Biochemist: The target is glycine cleavage system protein H from unclassified Thermoplasmata.

Target sequence: MTIIEGYNFPEDLYYHKDHAWAKIESDGNIRAGINDFYLKSADEITYIDLPFEDDEVIQGETCARIQSSKWIGKFVSPISGVIIKANLDLELNSTILNKSPYDKGWIIIIKPSNLKQELKNLFKVDNLRPWLKKEIEKAEKNKK

Starting nanobody, numbered sequentially: EVQLVESGGGLVQAGGSLRLSCVASGIIVEEHFIAWYRQPPGNERDWVATIWEDKLYYADSVKGRFTVSRDNAKNTLYLQMNSLEPEDTATYYCWDLFDQIWGQGTLVTVSS

Here is the predicted structure of the unmutated complex.
Amino acid sequence: MTIIEGYNFPEDLYYHKDHAWAKIESDGNIRAGINDFYLKSADEITYIDLPFEDDEVIQGETCARIQSSKWIGKFVSPISGVIIKANLDLELNSTILNKSPYDKGWIIIIKPSNLKQELKNLFKVDNLRPWLKKEIEKAEKNKK
Amino acid sequence: EVQLVESGGGLVQAGGSLRLSCVASGIIVEEHFIAWYRQPPGNERDWVATIWEDKLYYADSVKGRFTVSRDNAKNTLYLQMNSLEPEDTATYYCWDLFDQIWGQGTLVTVSS
Repeated sequence: MTIIEGYNFPEDLYYHKDHAWAKIESDGNIRAGINDFYLKSADEITYIDLPFEDDEVIQGETCARIQSSKWIGKFVSPISGVIIKANLDLELNSTILNKSPYDKGWIIIIKPSNLKQELKNLFKVDNLRPWLKKEIEKAEKNKK
Repeated sequence: EVQLVESGGGLVQAGGSLRLSCVASGIIVEEHFIAWYRQPPGNERDWVATIWEDKLYYADSVKGRFTVSRDNAKNTLYLQMNSLEPEDTATYYCWDLFDQIWGQGTLVTVSS
């Protein structure tokens, strides 16, 4: 795993600017969740309102709402498609998101509908640092 | 136009081997996520194996018996199938995730 600006960003993932990650699974479906930076900024997640199987999602649009000890946030889909699975363990224990954002803390699995074009809108570890620096700067300003 | 053409299927006795080919045009296979699927008679398509960025993935049912490889000069993927069993009987397809294109398939029949 790769540490960038103090946050964990695995090399095998794609990252959306609104803090979702996407993993291309071996069968071509897309696993998605929330990155380490967002979750550390949010502190303890207390609730997530999961979407349903068969819901359509659009890249960059909110598909779940989350609550943390600090504020109400969102989970955007990193890729357009149809949800084929949602992680029901998060309804039982939302802190899995904080403890295991890239493994047990996955949120949805998507059958993609426009993947080729939409990957162009996502970051990889080798090009996300300027974006992450700006996000850290925004977070510091909001504390004032 | 993106096309994938499978070949190498046929009739083989149990315990035998076959090598399938997937020749691509309109894409560079090294740059794409390419998978092998198979459809047994009367059943849905099942994932078999994938090659993506130097990584190889296999379904549990074929691990140790099947090998995926790529010849970039020929823009071709191969599926080497060893120790074939009657349950391996299926039409085998290659699939390009990024263009969501299937090949026409090649039939493999494994007799006892």

Structural biologist: The structures are computed rather than measured, so every effect on binding is a prediction.

Biochemist: What happens with L97→F and F98→V in the binder's CDR3?

Structural biologist: The pair is predicted to be severely damaging. In the starting design, L97 rests against target G28 and L115, while F98 covers target L115, K116 and L119. The variant has no reliable binding pose. Crowding at 97 or lost nonpolar surface at 98 could be responsible.

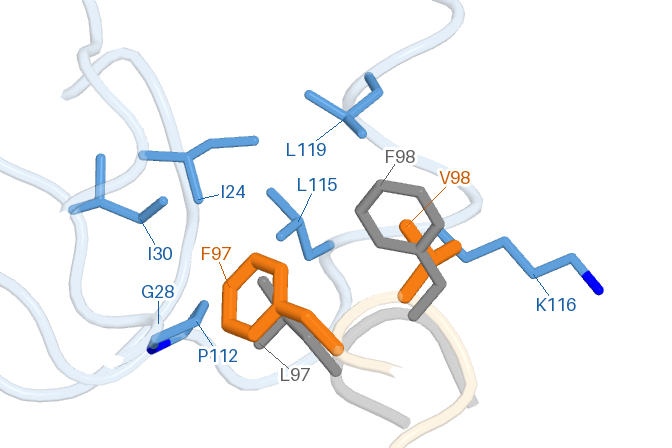
L97→F and F98→V near target G28, L115, K116 and L119, with old side chains gray, new ones orange and target residues blue. Dashes in these pictures mark polar contacts in a single prediction; the discussion ignores those that don't recur across predictions.

Biochemist: And F33→L with Q100→Y?

Structural biologist: These are also predicted to be very damaging. Binder F33, in CDR1, lies across target I24, S26, D27 and G28, whereas Q100 only grazes target P112. The model cannot place this variant with confidence. Leucine may cover less than the flat ring does, but tyrosine could contribute too.

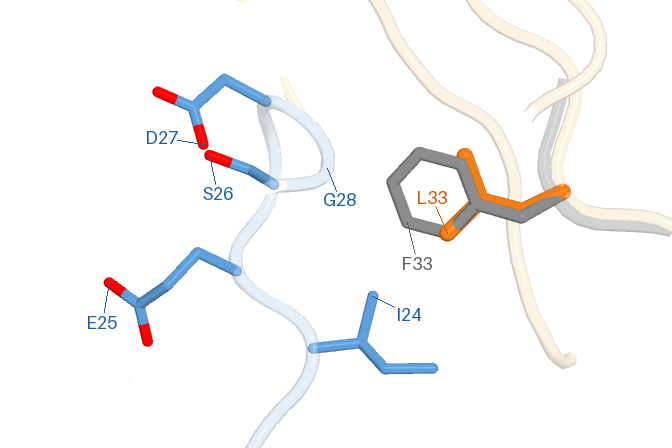
F33→L overlaid on the earlier design's pose, beside target I24, S26, D27 and G28.

Biochemist: Suppose F33→L comes with D99→G instead?

Structural biologist: Again the prediction is heavily damaging, with no dependable pose. Besides the F33 ring, this design gives up the salt bridge from binder D99 to target K116. Glycine may also loosen CDR3, so the causes remain entangled.

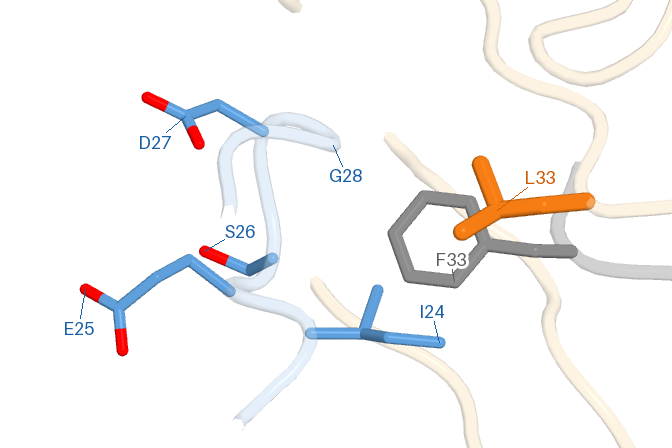
F33→L beside target I24, S26, D27 and G28.

Biochemist: How does L97→N fare with F98→W?

Structural biologist: That combination is predicted to be severely damaging. Both original residues contact target L115, and the replacements yield no convincing complex. A polar amide may suit that leucine poorly, and tryptophan may be too bulky.

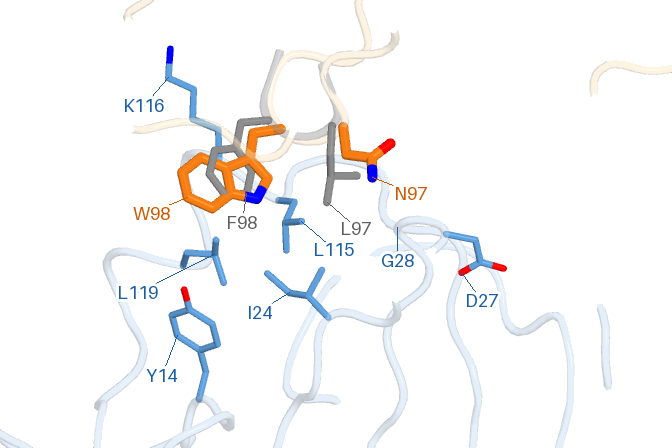
L97→N and F98→W overlaid on the earlier design's pose, near target G28, L115, K116 and L119.

Biochemist: What about F98→Y and D99→M?

Structural biologist: They are predicted to be strongly damaging, and the binding position becomes uncertain. Tyrosine adds a hydroxyl to the ring that lay against target L115 and L119, while methionine cannot replace the charge pairing with target K116. Either might matter.

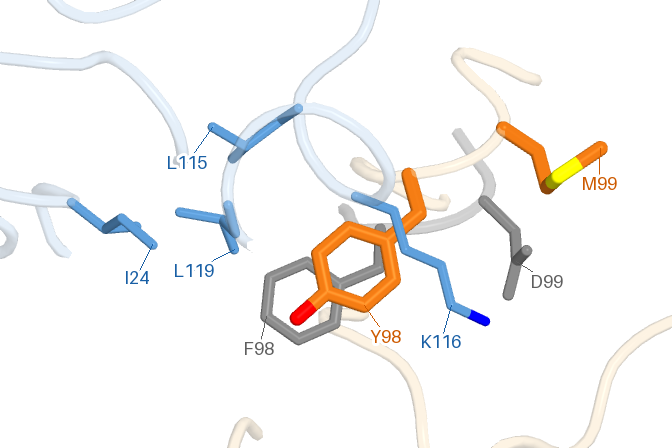
F98→Y and D99→M near target L115, K116 and L119.

Biochemist: Take T50→I, in CDR2, together with L97→T.

Structural biologist: The predicted effect is very damaging. Binder T50 hydrogen-bonds to the backbone of target S26, and isoleucine has no hydroxyl to offer. Threonine at 97 is shorter and more polar than the leucine that reached target G28 and L115. No reliable pose remains to distinguish these explanations.

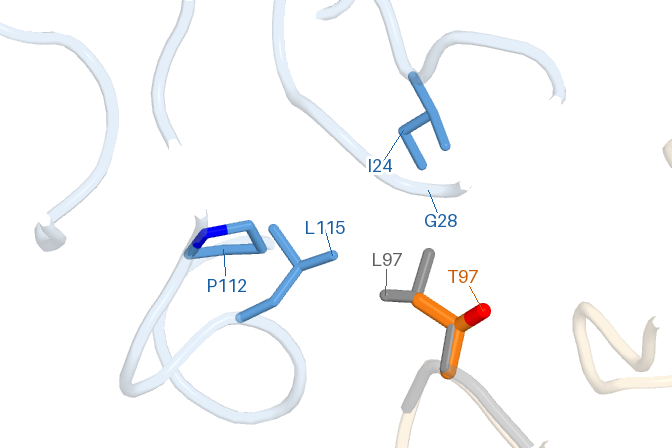
L97→T overlaid on the earlier design's pose, near target G28 and L115.

Biochemist: And F98→W with D99→S?

Structural biologist: This design, too, is predicted to be severely damaging, with no trustworthy placement. It enlarges the ring facing target L115 and L119 and removes the charge facing target K116, so tryptophan alone cannot be blamed.

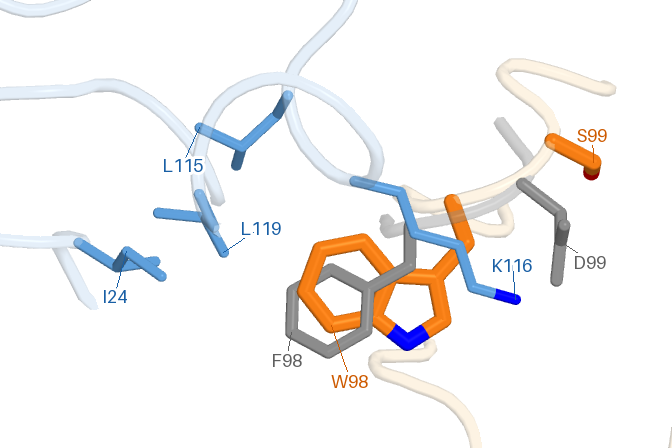
F98→W and D99→S near target L115, K116 and L119.

Biochemist: What does F98→M do by itself?

Structural biologist: It is predicted to be tolerated, leaving things about level. Methionine keeps the contact with target L119, though those with L115 and K116 drop away. A flexible nonpolar chain can apparently stand in for the ring. The starting design remains the current lead.

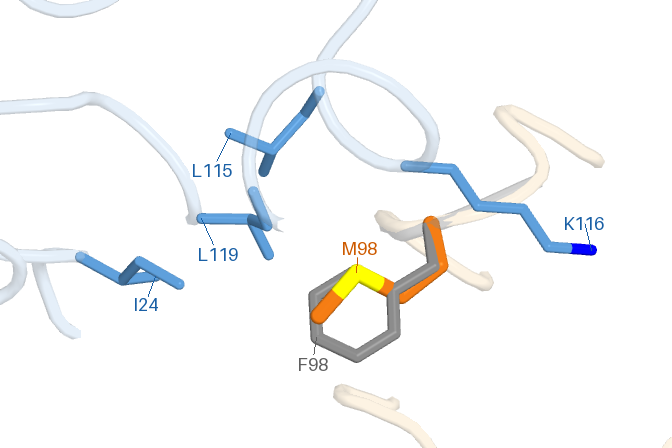
F98→M near target L115, K116 and L119.

Biochemist: And L97→N alone?

Structural biologist: That single mutation is predicted to be severely damaging, enough to leave the pose unresolved. Asparagine is close to leucine in size, which suggests that the surface at target G28 and L115 needs a nonpolar partner.

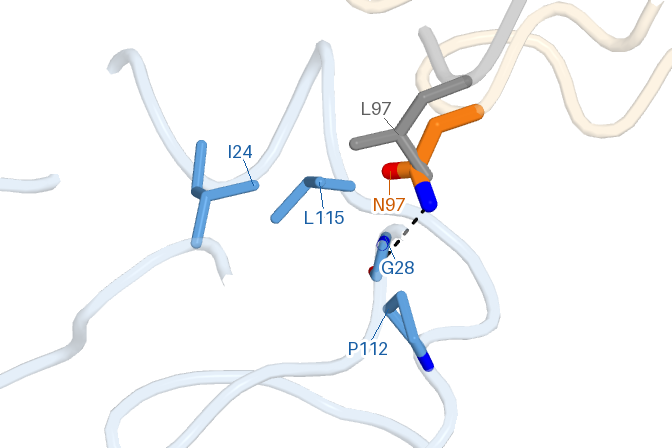
L97→N near target I24, G28, P112 and L115.

Biochemist: What about F98→T?

Structural biologist: Threonine is predicted to be highly damaging here, and no credible complex emerges. Unlike phenylalanine or methionine, it is short, branched near the backbone and partly polar. It probably cannot reach across to target L119.

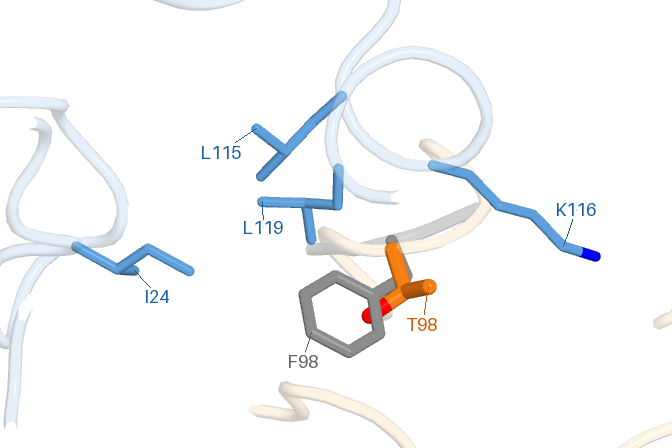
F98→T near target L115, K116 and L119.

Biochemist: How does Y57→H in CDR2 turn out?

Structural biologist: It is predicted to be advantageous. Tyrosine simply leans on target S26, whereas histidine keeps that contact and adds a hydrogen bond to it. A ring nitrogen is a natural partner for serine, which plausibly explains the gain. This becomes the current lead.

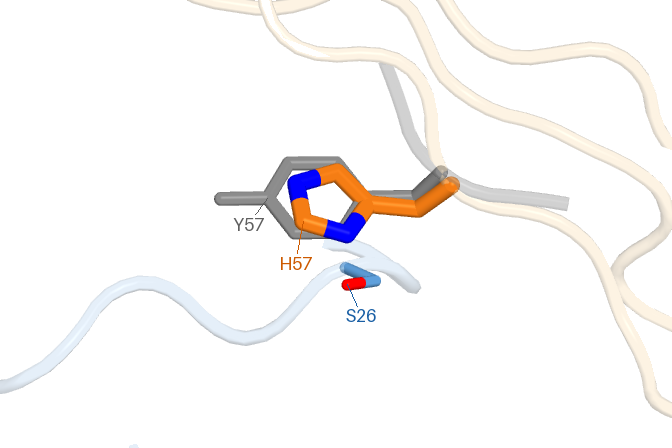
Y57→H beside target S26.

Biochemist: On that background, what do V29→L and H32→S do?

Structural biologist: Together they are predicted to be advantageous, and both join H57 in the current lead. Neither CDR1 position touches the target consistently before or after, so contacts do not explain the gain. An effect on the loop carrying binder F33 is conceivable.

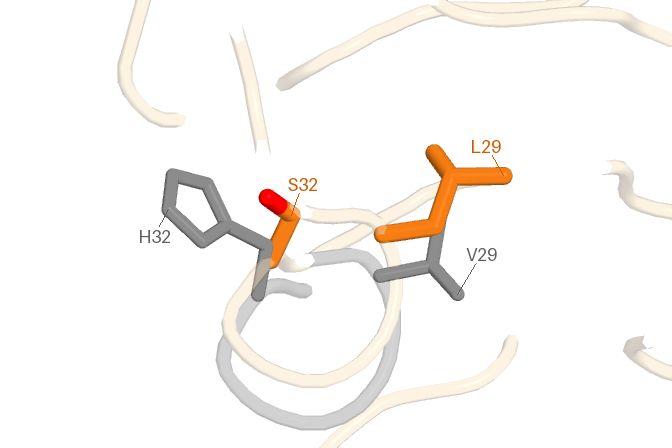
V29→L and H32→S, with no target residue close enough to be drawn.

Biochemist: What comes of H57→S with L97→N?

Structural biologist: The pair is predicted to be very damaging, leaving no dependable pose. It removes the histidine bonded to target S26 and the leucine against target G28 and L115. L97→N was already severely damaging alone, so we learn little about serine at 57.

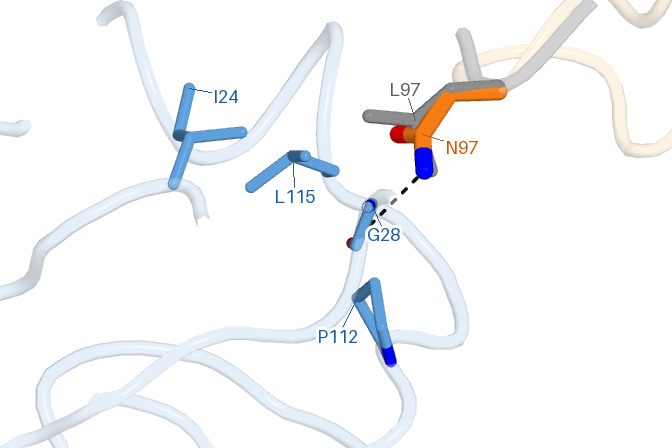
L97→N near target I24, G28, P112 and L115.

Biochemist: And H57→Y with D99→N?

Structural biologist: These are predicted to be damaging. Tyrosine still touches target S26 but loses the hydrogen bond, undoing the earlier change. Uncharged asparagine merely brushes target K116, where aspartate formed a salt bridge. Both losses may contribute.

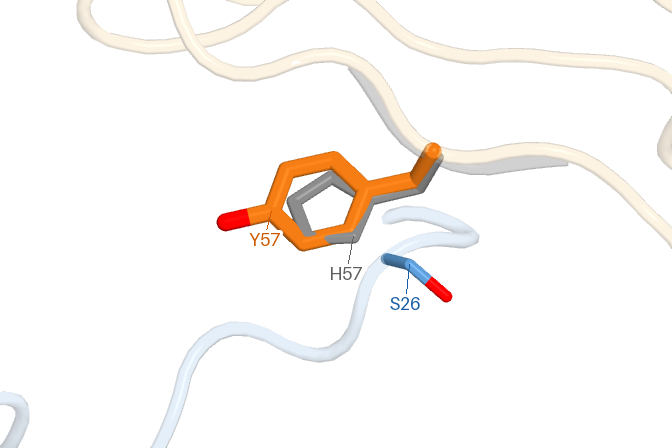
H57→Y beside target S26.

Biochemist: What happens when E31→T accompanies F98→M?

Structural biologist: The combination is predicted to be advantageous, and both mutations enter the current lead. Here methionine contacts target L115, K116 and L119, just as phenylalanine did. Binder position 31 makes no lasting target contact with either side chain. F98→M alone was neutral in the starting design, but the background has changed, so neither mutation can take the credit.

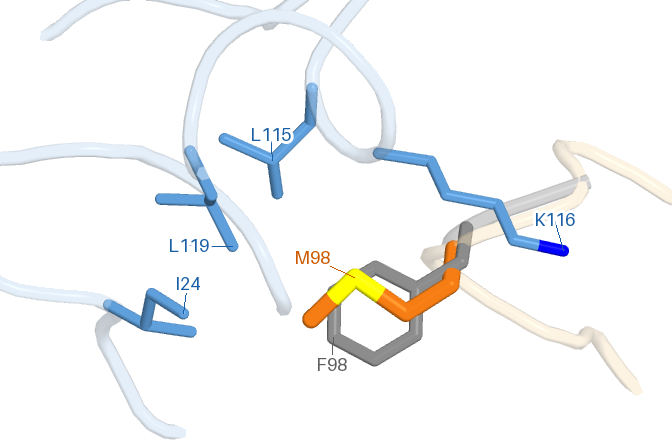
F98→M near target L115, K116 and L119.

Biochemist: How about D99→L?

Structural biologist: It is predicted to be damaging. Leucine still lies against target K116, but the salt bridge is gone. With only this position changed, the result suggests that nonpolar contact with the lysine is a poor substitute for charge pairing.

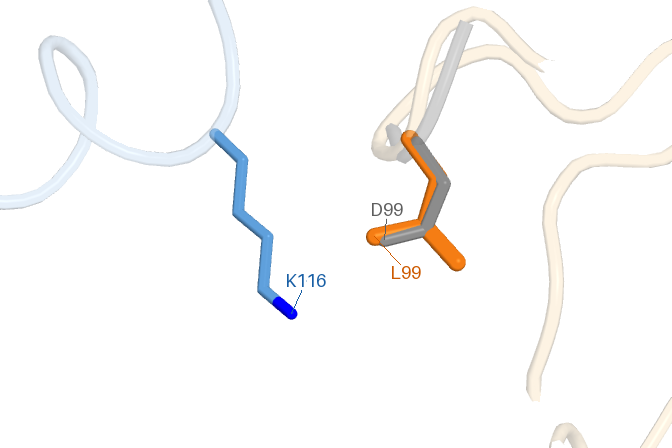
D99→L beside target K116.

Biochemist: And F33→R with Q100→S?

Structural biologist: Severely damaging is the prediction, and the model finds no convincing pose. A flexible, charged chain replaces the ring spanning target I24, S26, D27 and G28. Binder Q100 had only a glancing contact with target P112, so position 33 seems the likelier cause, though it is never changed alone.

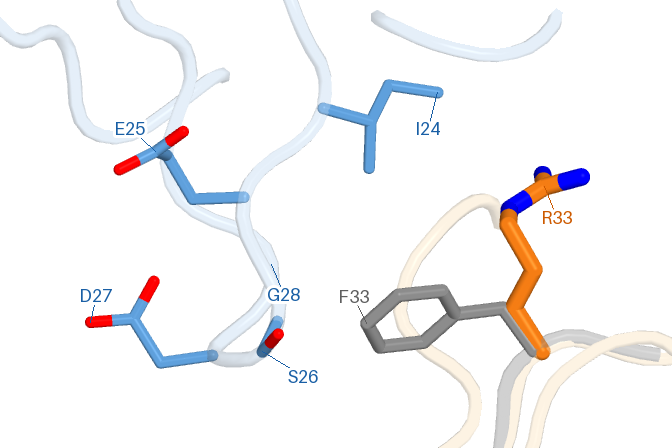
F33→R overlaid on the earlier design's pose, beside target I24, S26, D27 and G28.

Biochemist: Which design comes out best overall?

Structural biologist: The one carrying V29→L, E31→T, H32→S, Y57→H and F98→M. It is predicted to be far better than the start, with a confidently modelled interface.

Final sequence: EVQLVESGGGLVQAGGSLRLSCVASGIILETSFIAWYRQPPGNERDWVATIWEDKLHYADSVKGRFTVSRDNAKNTLYLQMNSLEPEDTATYYCWDLMDQIWGQGTLVTVSS

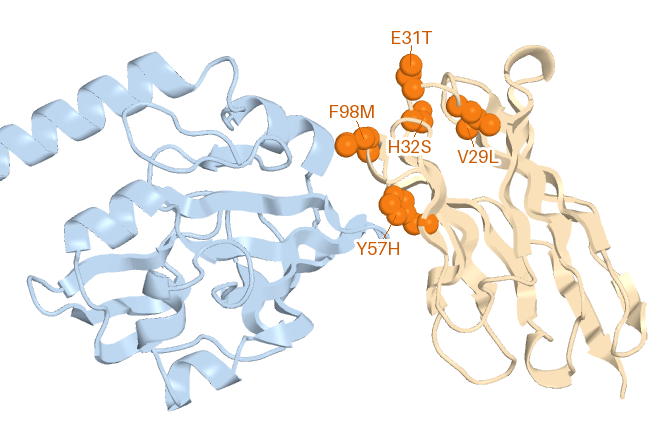
The final complex, with the target pale blue, the binder pale orange and side chains that differ from the start as orange spheres.

Biochemist: So what does this target want from a binder?

Structural biologist: The predictions favor engaging two patches. The first runs from target I24 to G28, around a short loop. Binder F33 spans it, W47 and T50 hydrogen-bond to the S26 backbone, Y37 bonds to the D27 backbone, and W95 rests on G28. Histidine, able to hydrogen-bond to target S26, is preferred over tyrosine at binder 57. Y37, W47 and W95 are never varied, so their importance is inferred from contacts alone.

The second patch is the helical surface of target L115, K116 and L119. There the predictions favor nonpolar leucine at binder 97, a long nonpolar side chain such as methionine or phenylalanine at 98, and negatively charged aspartate at 99. The CDR1 mutations at 29, 31 and 32 belong to favored combinations, though contacts do not say why.

The clearest things to avoid are asparagine at 97, threonine at 98 and losing the charge at 99. Replacing F33 or T50, or putting a larger ring at 98, also looks unfavorable, but that evidence comes only from paired mutations.